Interviewer: The target is a coiled coil domain-containing protein from Pseudomonadota, possibly just one domain of it.

Its sequence: MKTRDEYVAKMKSQLDEMNAQIDKLADKSKSAKKEMQAKYTQQMSDLRAQSSKANAKLDELKKAGDDAWEDTVVEMEKISDAFKHSYNYFKSQL

The starting nanobody: EVQLVESGGGLVQPGGSLRLSCAASGFNILFATMSWVRQAPGKGLEWVATIKGLRGRKDYVDSVKGRFTISRDNAKKSLYLQMNSLRAEDTAVYYCAAESILGGLLGGDFEYRGQGTLVTVSS

Modelled complex:
């Protein structure tokens, strides 16, 4: 398996797991007090947008030429760090 | 199965050098955040150095900057810590540690650690 293919497979698996955890947190947030639900709705929307950005970058990585794929990985690393940070922040508020 | 095995510890005089090695198996070290952490006698764990990302970005605790160098070799599936100008306060058990790209969804806690290798800096 080429290094790019291995990275793509590993990242796809981790993003799928993160998205499943987001769905669980969304379900948990539905039992929050009504006054907090607008805040959690906005945070959930932002988190899903970051998930979408991560998946779009992964698709770009799959299509990148050999010359560009490593630079695309560096961009993916930044997006993944931001996504992980946002997920942990939202989780900590529930 | 992920395994991390440290080696290279020993007794060394102040000012001396040692090179620690960590043999990694069960994962691709380029896709992990690899770190060295240490535990001095009677103290908690202290982060020492990290290498992460495809391009191998390195970071160090201030007390070891300029003296320690973290590196890795993907072909040998190994992480290294070159320790120069050793001091008594560097005496500790040194652990190789790894976490996946997204930190195993545990918020950045080290996902795997080896058994450690003892470094003693003493006259």

What is the site like?

Designer: It is helical, mixing hydrophobic and charged side chains. The binder's CDR1 loop starts by target Tyr7, CDR2 by Val73, and CDR3 by Gln14. Numbering is sequential, without an antibody scheme. All structures and outcomes here are computed, not measured.

Interviewer: Are binder serine 100 to proline and isoleucine 101 to leucine worth making?

Designer: Probably not; binding is predicted to fall. Binder Ser100 grazes target Gln14, while Ile101 rests against target Tyr7 and Met11. The candidate has no reliable pose, and neither swap can be blamed alone. The start remains the incumbent, our best so far.

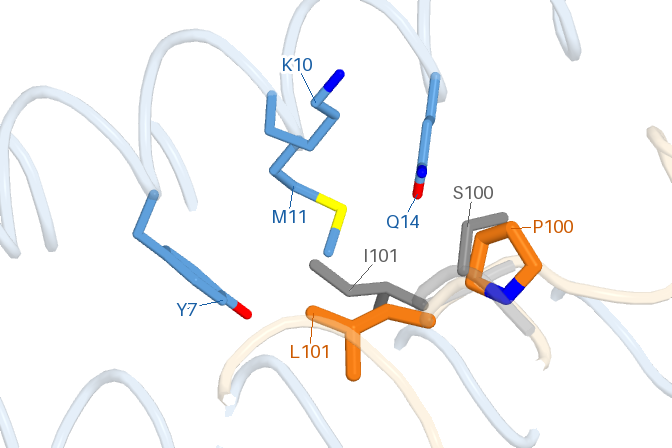
Serine 100 to proline and isoleucine 101 to leucine, old side chains gray and new orange, with target Tyr7, Met11 and Gln14 in blue. In every panel, a dashed line is a polar contact in that particular model; the text follows the consensus of the predictions, so the two can differ.

Interviewer: Is complex formation favoured or disfavoured by arginine 55 to leucine?

Designer: Disfavoured, in the prediction. Binder Arg55 lies against target Glu70 and Val74 and forms a salt bridge with Asp71. Leucine cannot pair charges, which may matter in this background, but its placement is uncertain.

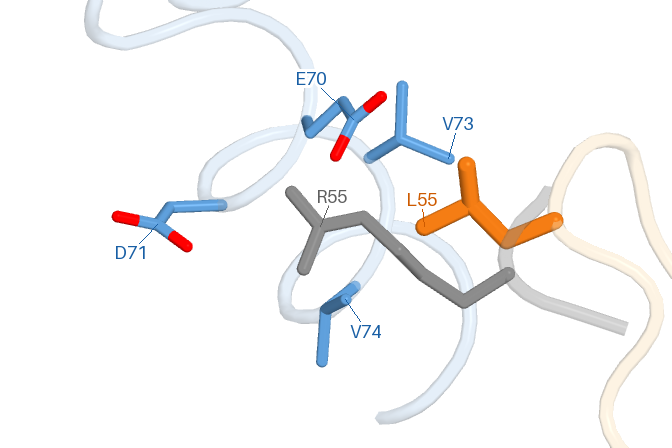
Arginine 55 to leucine, beside target Glu70, Asp71 and Val74.

Interviewer: Does phenylalanine 31 to alanine, with glycine 104 to serine, hurt binding?

Designer: Yes, predicted binding suffers badly. Binder Phe31 covers target Thr3, Glu6 and Tyr7, whereas Gly104 has no lasting contact. Losing the ring is a plausible cause, though the swaps are not separated and no dependable pose emerges.

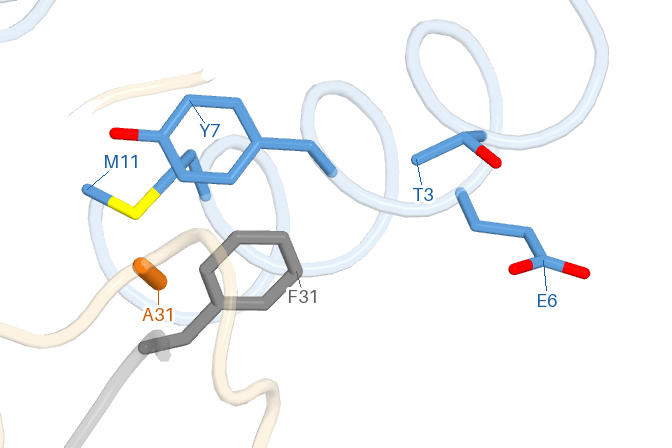
Phenylalanine 31 to alanine, beside target Thr3, Glu6 and Tyr7.

Interviewer: Is leucine 54 to isoleucine, with arginine 55 to leucine, worth it?

Designer: Not for binding; little change is expected, so the incumbent stays. Binder Leu54 contacts target Trp69, Glu70 and Val73, with a backbone hydrogen bond to Glu77. Ile54 instead meets target Thr3, Tyr7 and Trp69, while Leu55 takes over Glu70 and Val73. Isoleucine seems to offset the cost of Leu55 alone.

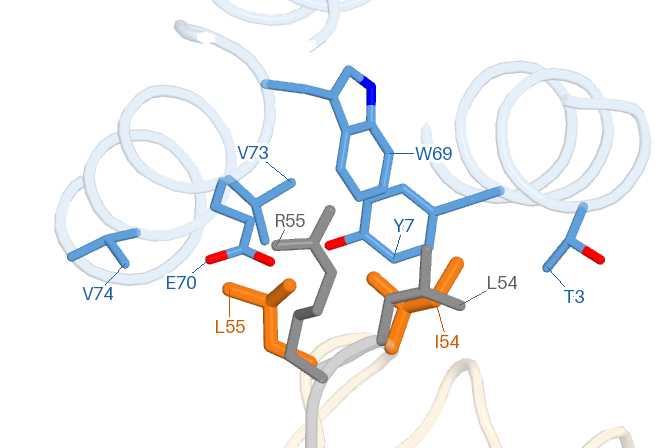
Leucine 54 to isoleucine and arginine 55 to leucine near target Tyr7, Trp69 and Val73, with the old binder overlaid on the new pose.

Interviewer: Do threonine 33 to serine and leucine 102 to phenylalanine favour the complex?

Designer: They are predicted to disfavour it. Binder Leu102 touches target Gln14, Leu15, Met18 and Ser80. Phe102 trades Leu15 and Met18 for Tyr7 and Met11, which binder Ile101 loses, and drops a backbone hydrogen bond to Gln14. The ring may displace its neighbour here, though position 33, without steady contacts, could act indirectly.

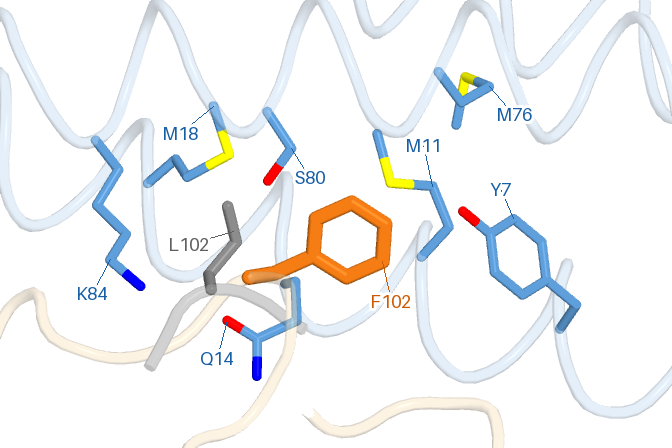
Leucine 102 to phenylalanine, among target Tyr7, Met11, Gln14 and Ser80.

Interviewer: Do asparagine 28 to serine and phenylalanine 31 to tryptophan hurt?

Designer: Yes, modelled binding drops sharply. Binder Asn28 hydrogen-bonds to target Glu6, which Phe31 also touches. Serine may be too short or tryptophan too bulky; without a trustworthy pose, both remain guesses.

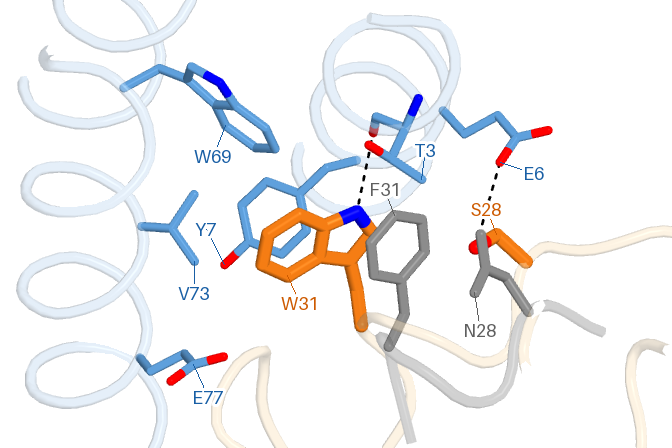
Asparagine 28 to serine and phenylalanine 31 to tryptophan, near target Thr3, Glu6 and Tyr7.

Interviewer: Would arginine 55 to lysine and isoleucine 101 to methionine pay off?

Designer: Probably not; weaker binding is predicted. Binder Lys55 keeps the bridge to target Asp71 but loses Glu70, and Met101 keeps target Tyr7 and Met11. Contacts elsewhere are both gained and lost, leaving no clear explanation.

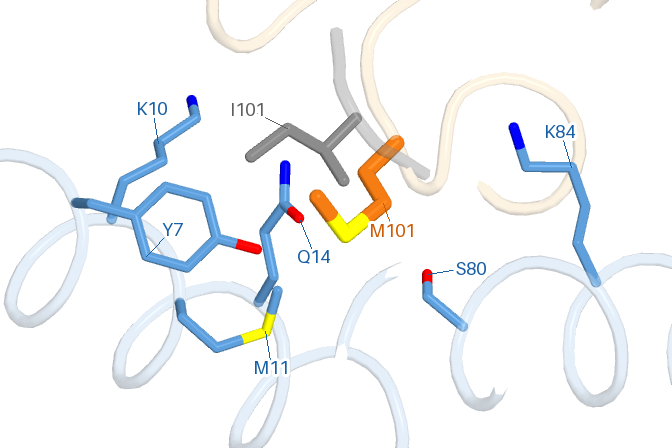
Isoleucine 101 to methionine, beside target Tyr7 and Met11.

Interviewer: Is the complex favoured by arginine 55 to leucine with leucine 102 to phenylalanine?

Designer: Favoured, by prediction, and this becomes the incumbent. The pose shifts, and binder Phe102 settles among target Met11, Leu15, Ala54, Leu58, Met76, Ser80 and Phe83, keeping the backbone bond to Gln14. That largely hydrophobic pocket should suit an aromatic ring. Binder Leu55 meets target Glu70 and Val73. Leu55 alone loses ground, as does Phe102 with Ser33, so the benefit appears to depend on context.

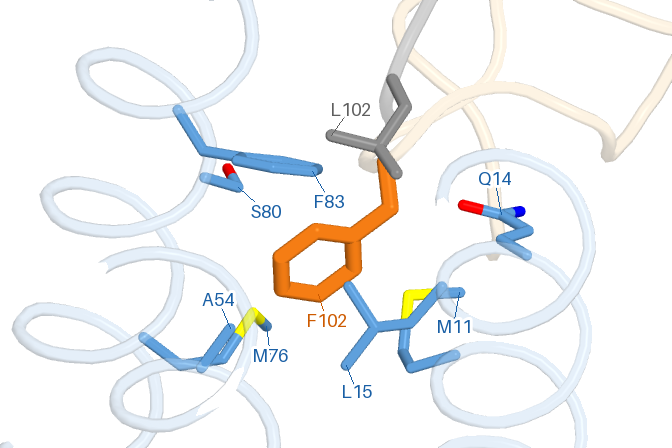
Leucine 102 to phenylalanine, among target Met11, Leu15, Ala54, Met76 and Phe83.

Interviewer: On that incumbent, does leucine 54 to isoleucine hurt?

Designer: No, it helps predicted binding and is carried forward. In the shifted pose, binder Leu54 touches target Tyr7; Ile54 adds Trp69. Branching nearer the backbone may fit these aromatic rings better.

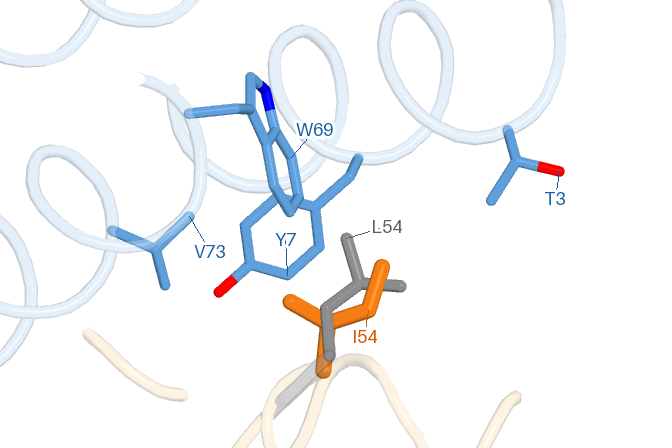
Leucine 54 to isoleucine, beside target Tyr7 and Trp69.

Interviewer: Is lysine 52 to aspartate worthwhile?

Designer: Probably not; binding is predicted to fall steeply. Binder Lys52 leans on target Glu77 and forms a salt bridge with Asp81. The candidate cannot be placed reliably, but aspartate would presumably be repelled by this acidic patch.

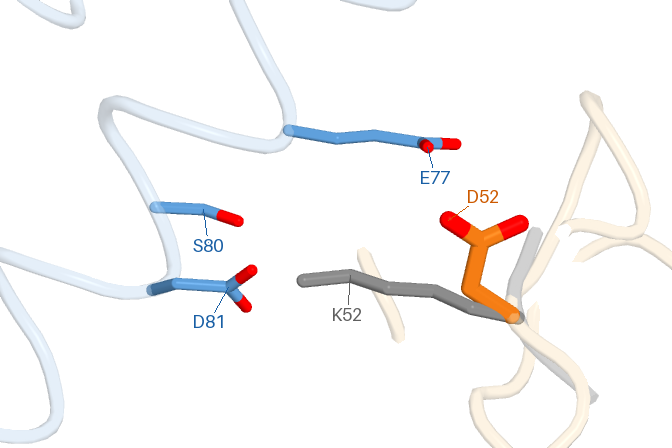
Lysine 52 to aspartate, overlaid on the earlier pose near target Glu77 and Asp81.

Interviewer: Does isoleucine 101 to serine favour or disfavour the complex?

Designer: It strongly disfavours the modelled complex. Binder Ile101 sits against target Met11 and makes a backbone hydrogen bond to Gln14. Small, polar serine probably sacrifices the hydrophobic contact, though its pose is unresolved.

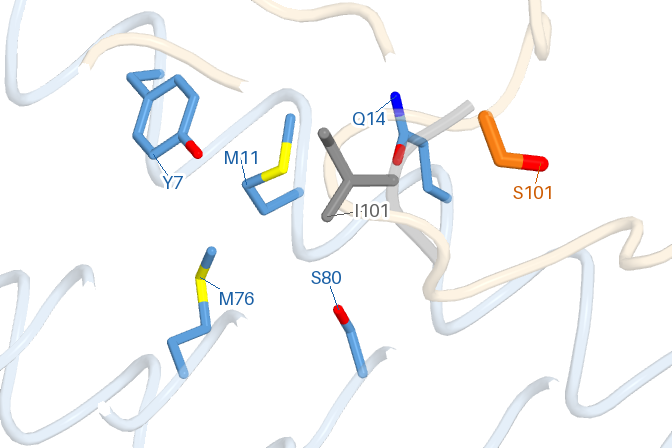
Isoleucine 101 to serine, overlaid on the earlier pose near target Met11 and Gln14.

Interviewer: Do leucine 55 to isoleucine and phenylalanine 110 to valine hurt?

Designer: Yes, a large loss is predicted. Binder Ile55 trades target Val73 for Val74, and Val110 lacks Phe110's contact with target Gln21. The pose moves, separating binder Lys52 from target Glu77 and Asp81. That may be the cost, but either swap could cause it.

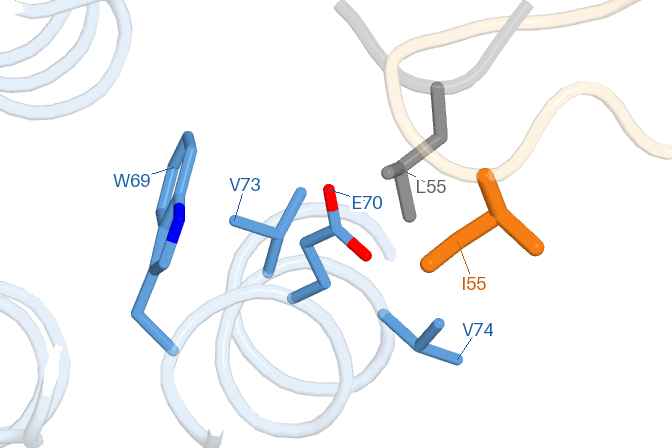
Leucine 55 to isoleucine, beside target Glu70, Val73 and Val74.

Interviewer: What about phenylalanine 110 to aspartate: worth it?

Designer: Not for binding; no real change is expected, and it is not kept. Binder Asp110 exchanges the contact with target Gln21 for a salt bridge to Lys91, apparently an even trade.

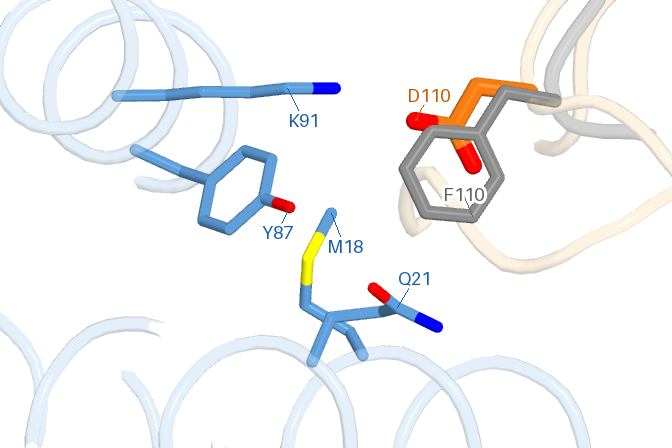
Phenylalanine 110 to aspartate, near target Gln21 and Lys91.

Interviewer: Is complex formation favoured by leucine 55 to glutamate?

Designer: It is heavily disfavoured in the prediction. Binder Leu55 rests on target Glu70 and Val73. No convincing pose remains, but glutamate would bring negative charge near target Glu70 and Asp71, so repulsion seems likely.

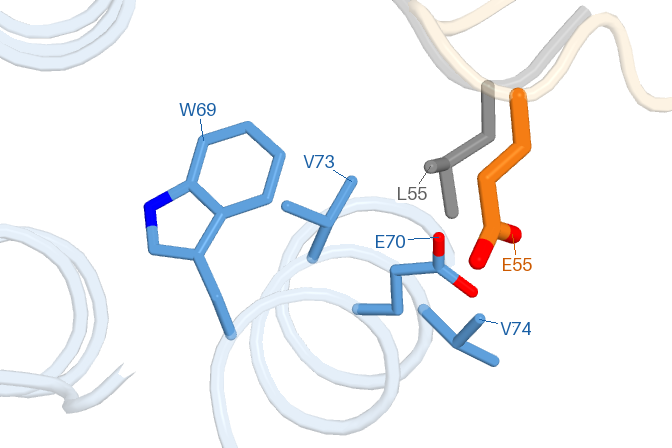
Leucine 55 to glutamate, overlaid on the earlier pose near target Glu70 and Val73.

Interviewer: Does phenylalanine 31 to leucine, with phenylalanine 102 to tryptophan, hurt?

Designer: Yes, computed binding is far weaker. Binder Phe31 lies along target Glu6, Tyr7 and Lys10, while Phe102 occupies the pocket. Leucine may cover too little, or tryptophan may not fit; the pose is too uncertain to say.

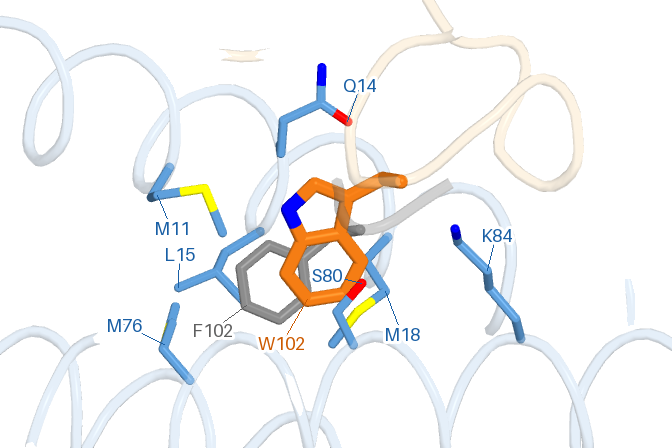
Phenylalanine 102 to tryptophan, among target Met11, Leu15 and Met76.

Interviewer: Is glycine 103 to asparagine worth making?

Designer: Probably not; binding is expected to weaken. Binder Gly103 skims target Met18 and Lys84, and asparagine adds only glancing contacts with Gln14 and Glu17. Meanwhile binder Phe31 loses its backbone bond to target Gln14, and Ile54 loses target Trp69. A side chain here may disturb how the binder sits.

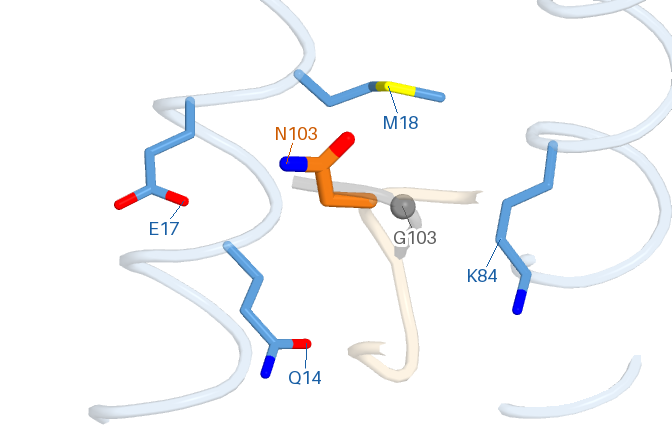
Glycine 103 to asparagine, near target Gln14, Glu17, Met18 and Lys84.

Interviewer: Do serine 100 to histidine and phenylalanine 102 to leucine favour the complex?

Designer: They are predicted to disfavour it greatly. Binder His100 adds a hydrogen bond to target Gln14, but Phe31 loses its own, and Leu102 reaches only target Gln14, Leu15 and Ser80. An underfilled pocket is a likely cause, although histidine may contribute.

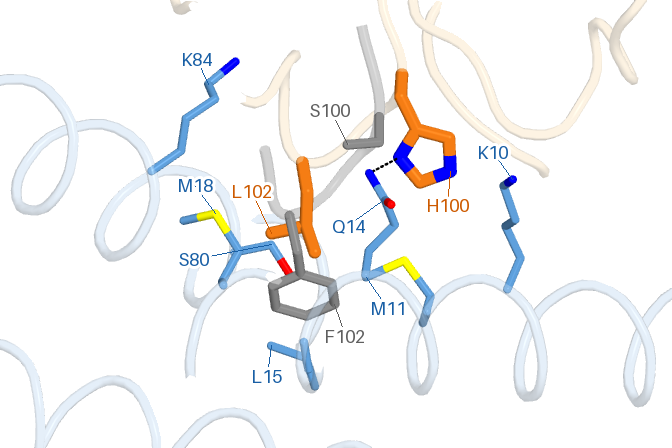
Serine 100 to histidine and phenylalanine 102 to leucine, near target Gln14, Leu15 and Ser80.

Interviewer: Does phenylalanine 31 to valine hurt?

Designer: Yes, it lowers predicted binding. Binder Val31 keeps target Tyr7 and Lys10 and adds Met11, but loses Glu6 and the backbone bond to Gln14. The broad ring seems to span this helix better.

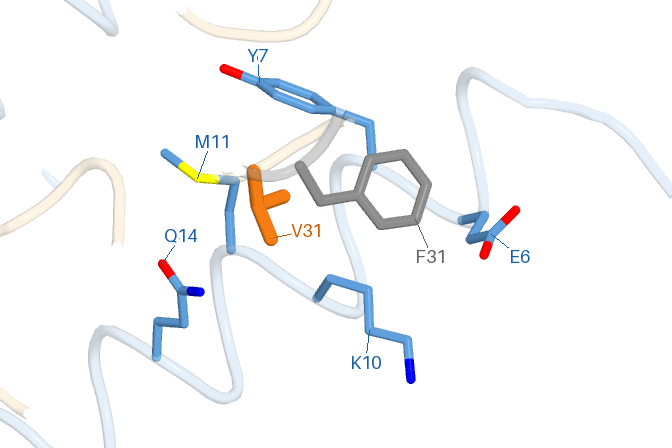
Phenylalanine 31 to valine, beside target Glu6, Tyr7, Lys10 and Met11.

Interviewer: Are serine 100 to proline and glycine 107 to aspartate worth it?

Designer: Probably, yes. A gain in binding is predicted, and both are kept. Binder Pro100 touches target Gln14 as serine does, and position 107 has no stable contact either way, so contacts do not explain it. Proline might stiffen the loop, but neither swap can take the credit alone.

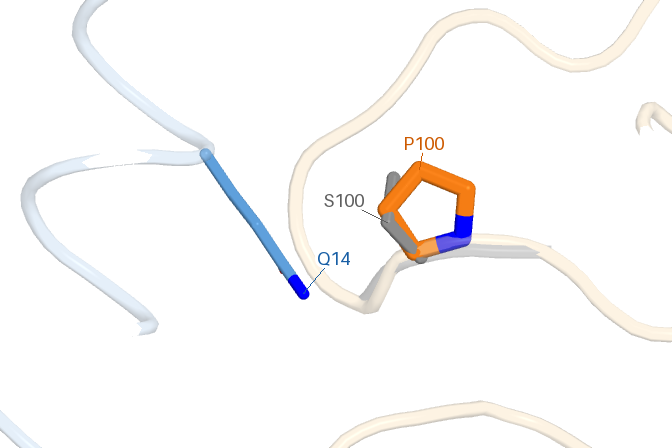
Serine 100 to proline, beside target Gln14.

Interviewer: Which design is best overall?

Designer: That candidate, carrying Ile54, Leu55, Pro100, Phe102 and Asp107. It is predicted to bind far better than the start, with moderate confidence in its interface.

Its sequence: EVQLVESGGGLVQPGGSLRLSCAASGFNILFATMSWVRQAPGKGLEWVATIKGILGRKDYVDSVKGRFTISRDNAKKSLYLQMNSLRAEDTAVYYCAAEPIFGGLLDGDFEYRGQGTLVTVSS

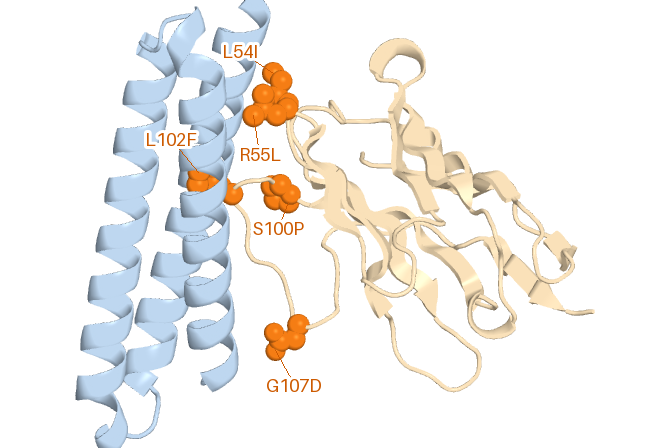
The final complex, target pale blue and binder pale orange, with side chains that differ from the start as orange spheres.

Interviewer: So what does this target want from a binder?

Designer: The predictions favour binder Phe102 in the pocket around target Leu15, Met76 and Phe83, accompanied by binder Leu55 against target Glu70 and Val73. They also favour Phe31 along target Tyr7 and Lys10, Ile54 against target Tyr7 and Trp69, and Ile101 on target Met11. Binder positions 31, 101 and 102 make backbone hydrogen bonds to target Gln14.

Around that core, charges are complementary: binder Lys52, Arg57 and Glu99 pair with target Asp81, Glu77 and Lys84 respectively, though only Lys52 is probed by a swap. Binder Pro100 and Asp107 are favoured as a pair.

The predictions argue against acidic side chains at binder positions 52 and 55, smaller ones at 31 and 101, and asparagine in place of Gly103. Tryptophan at 31 or 102 also looks risky, though each appears only alongside another swap.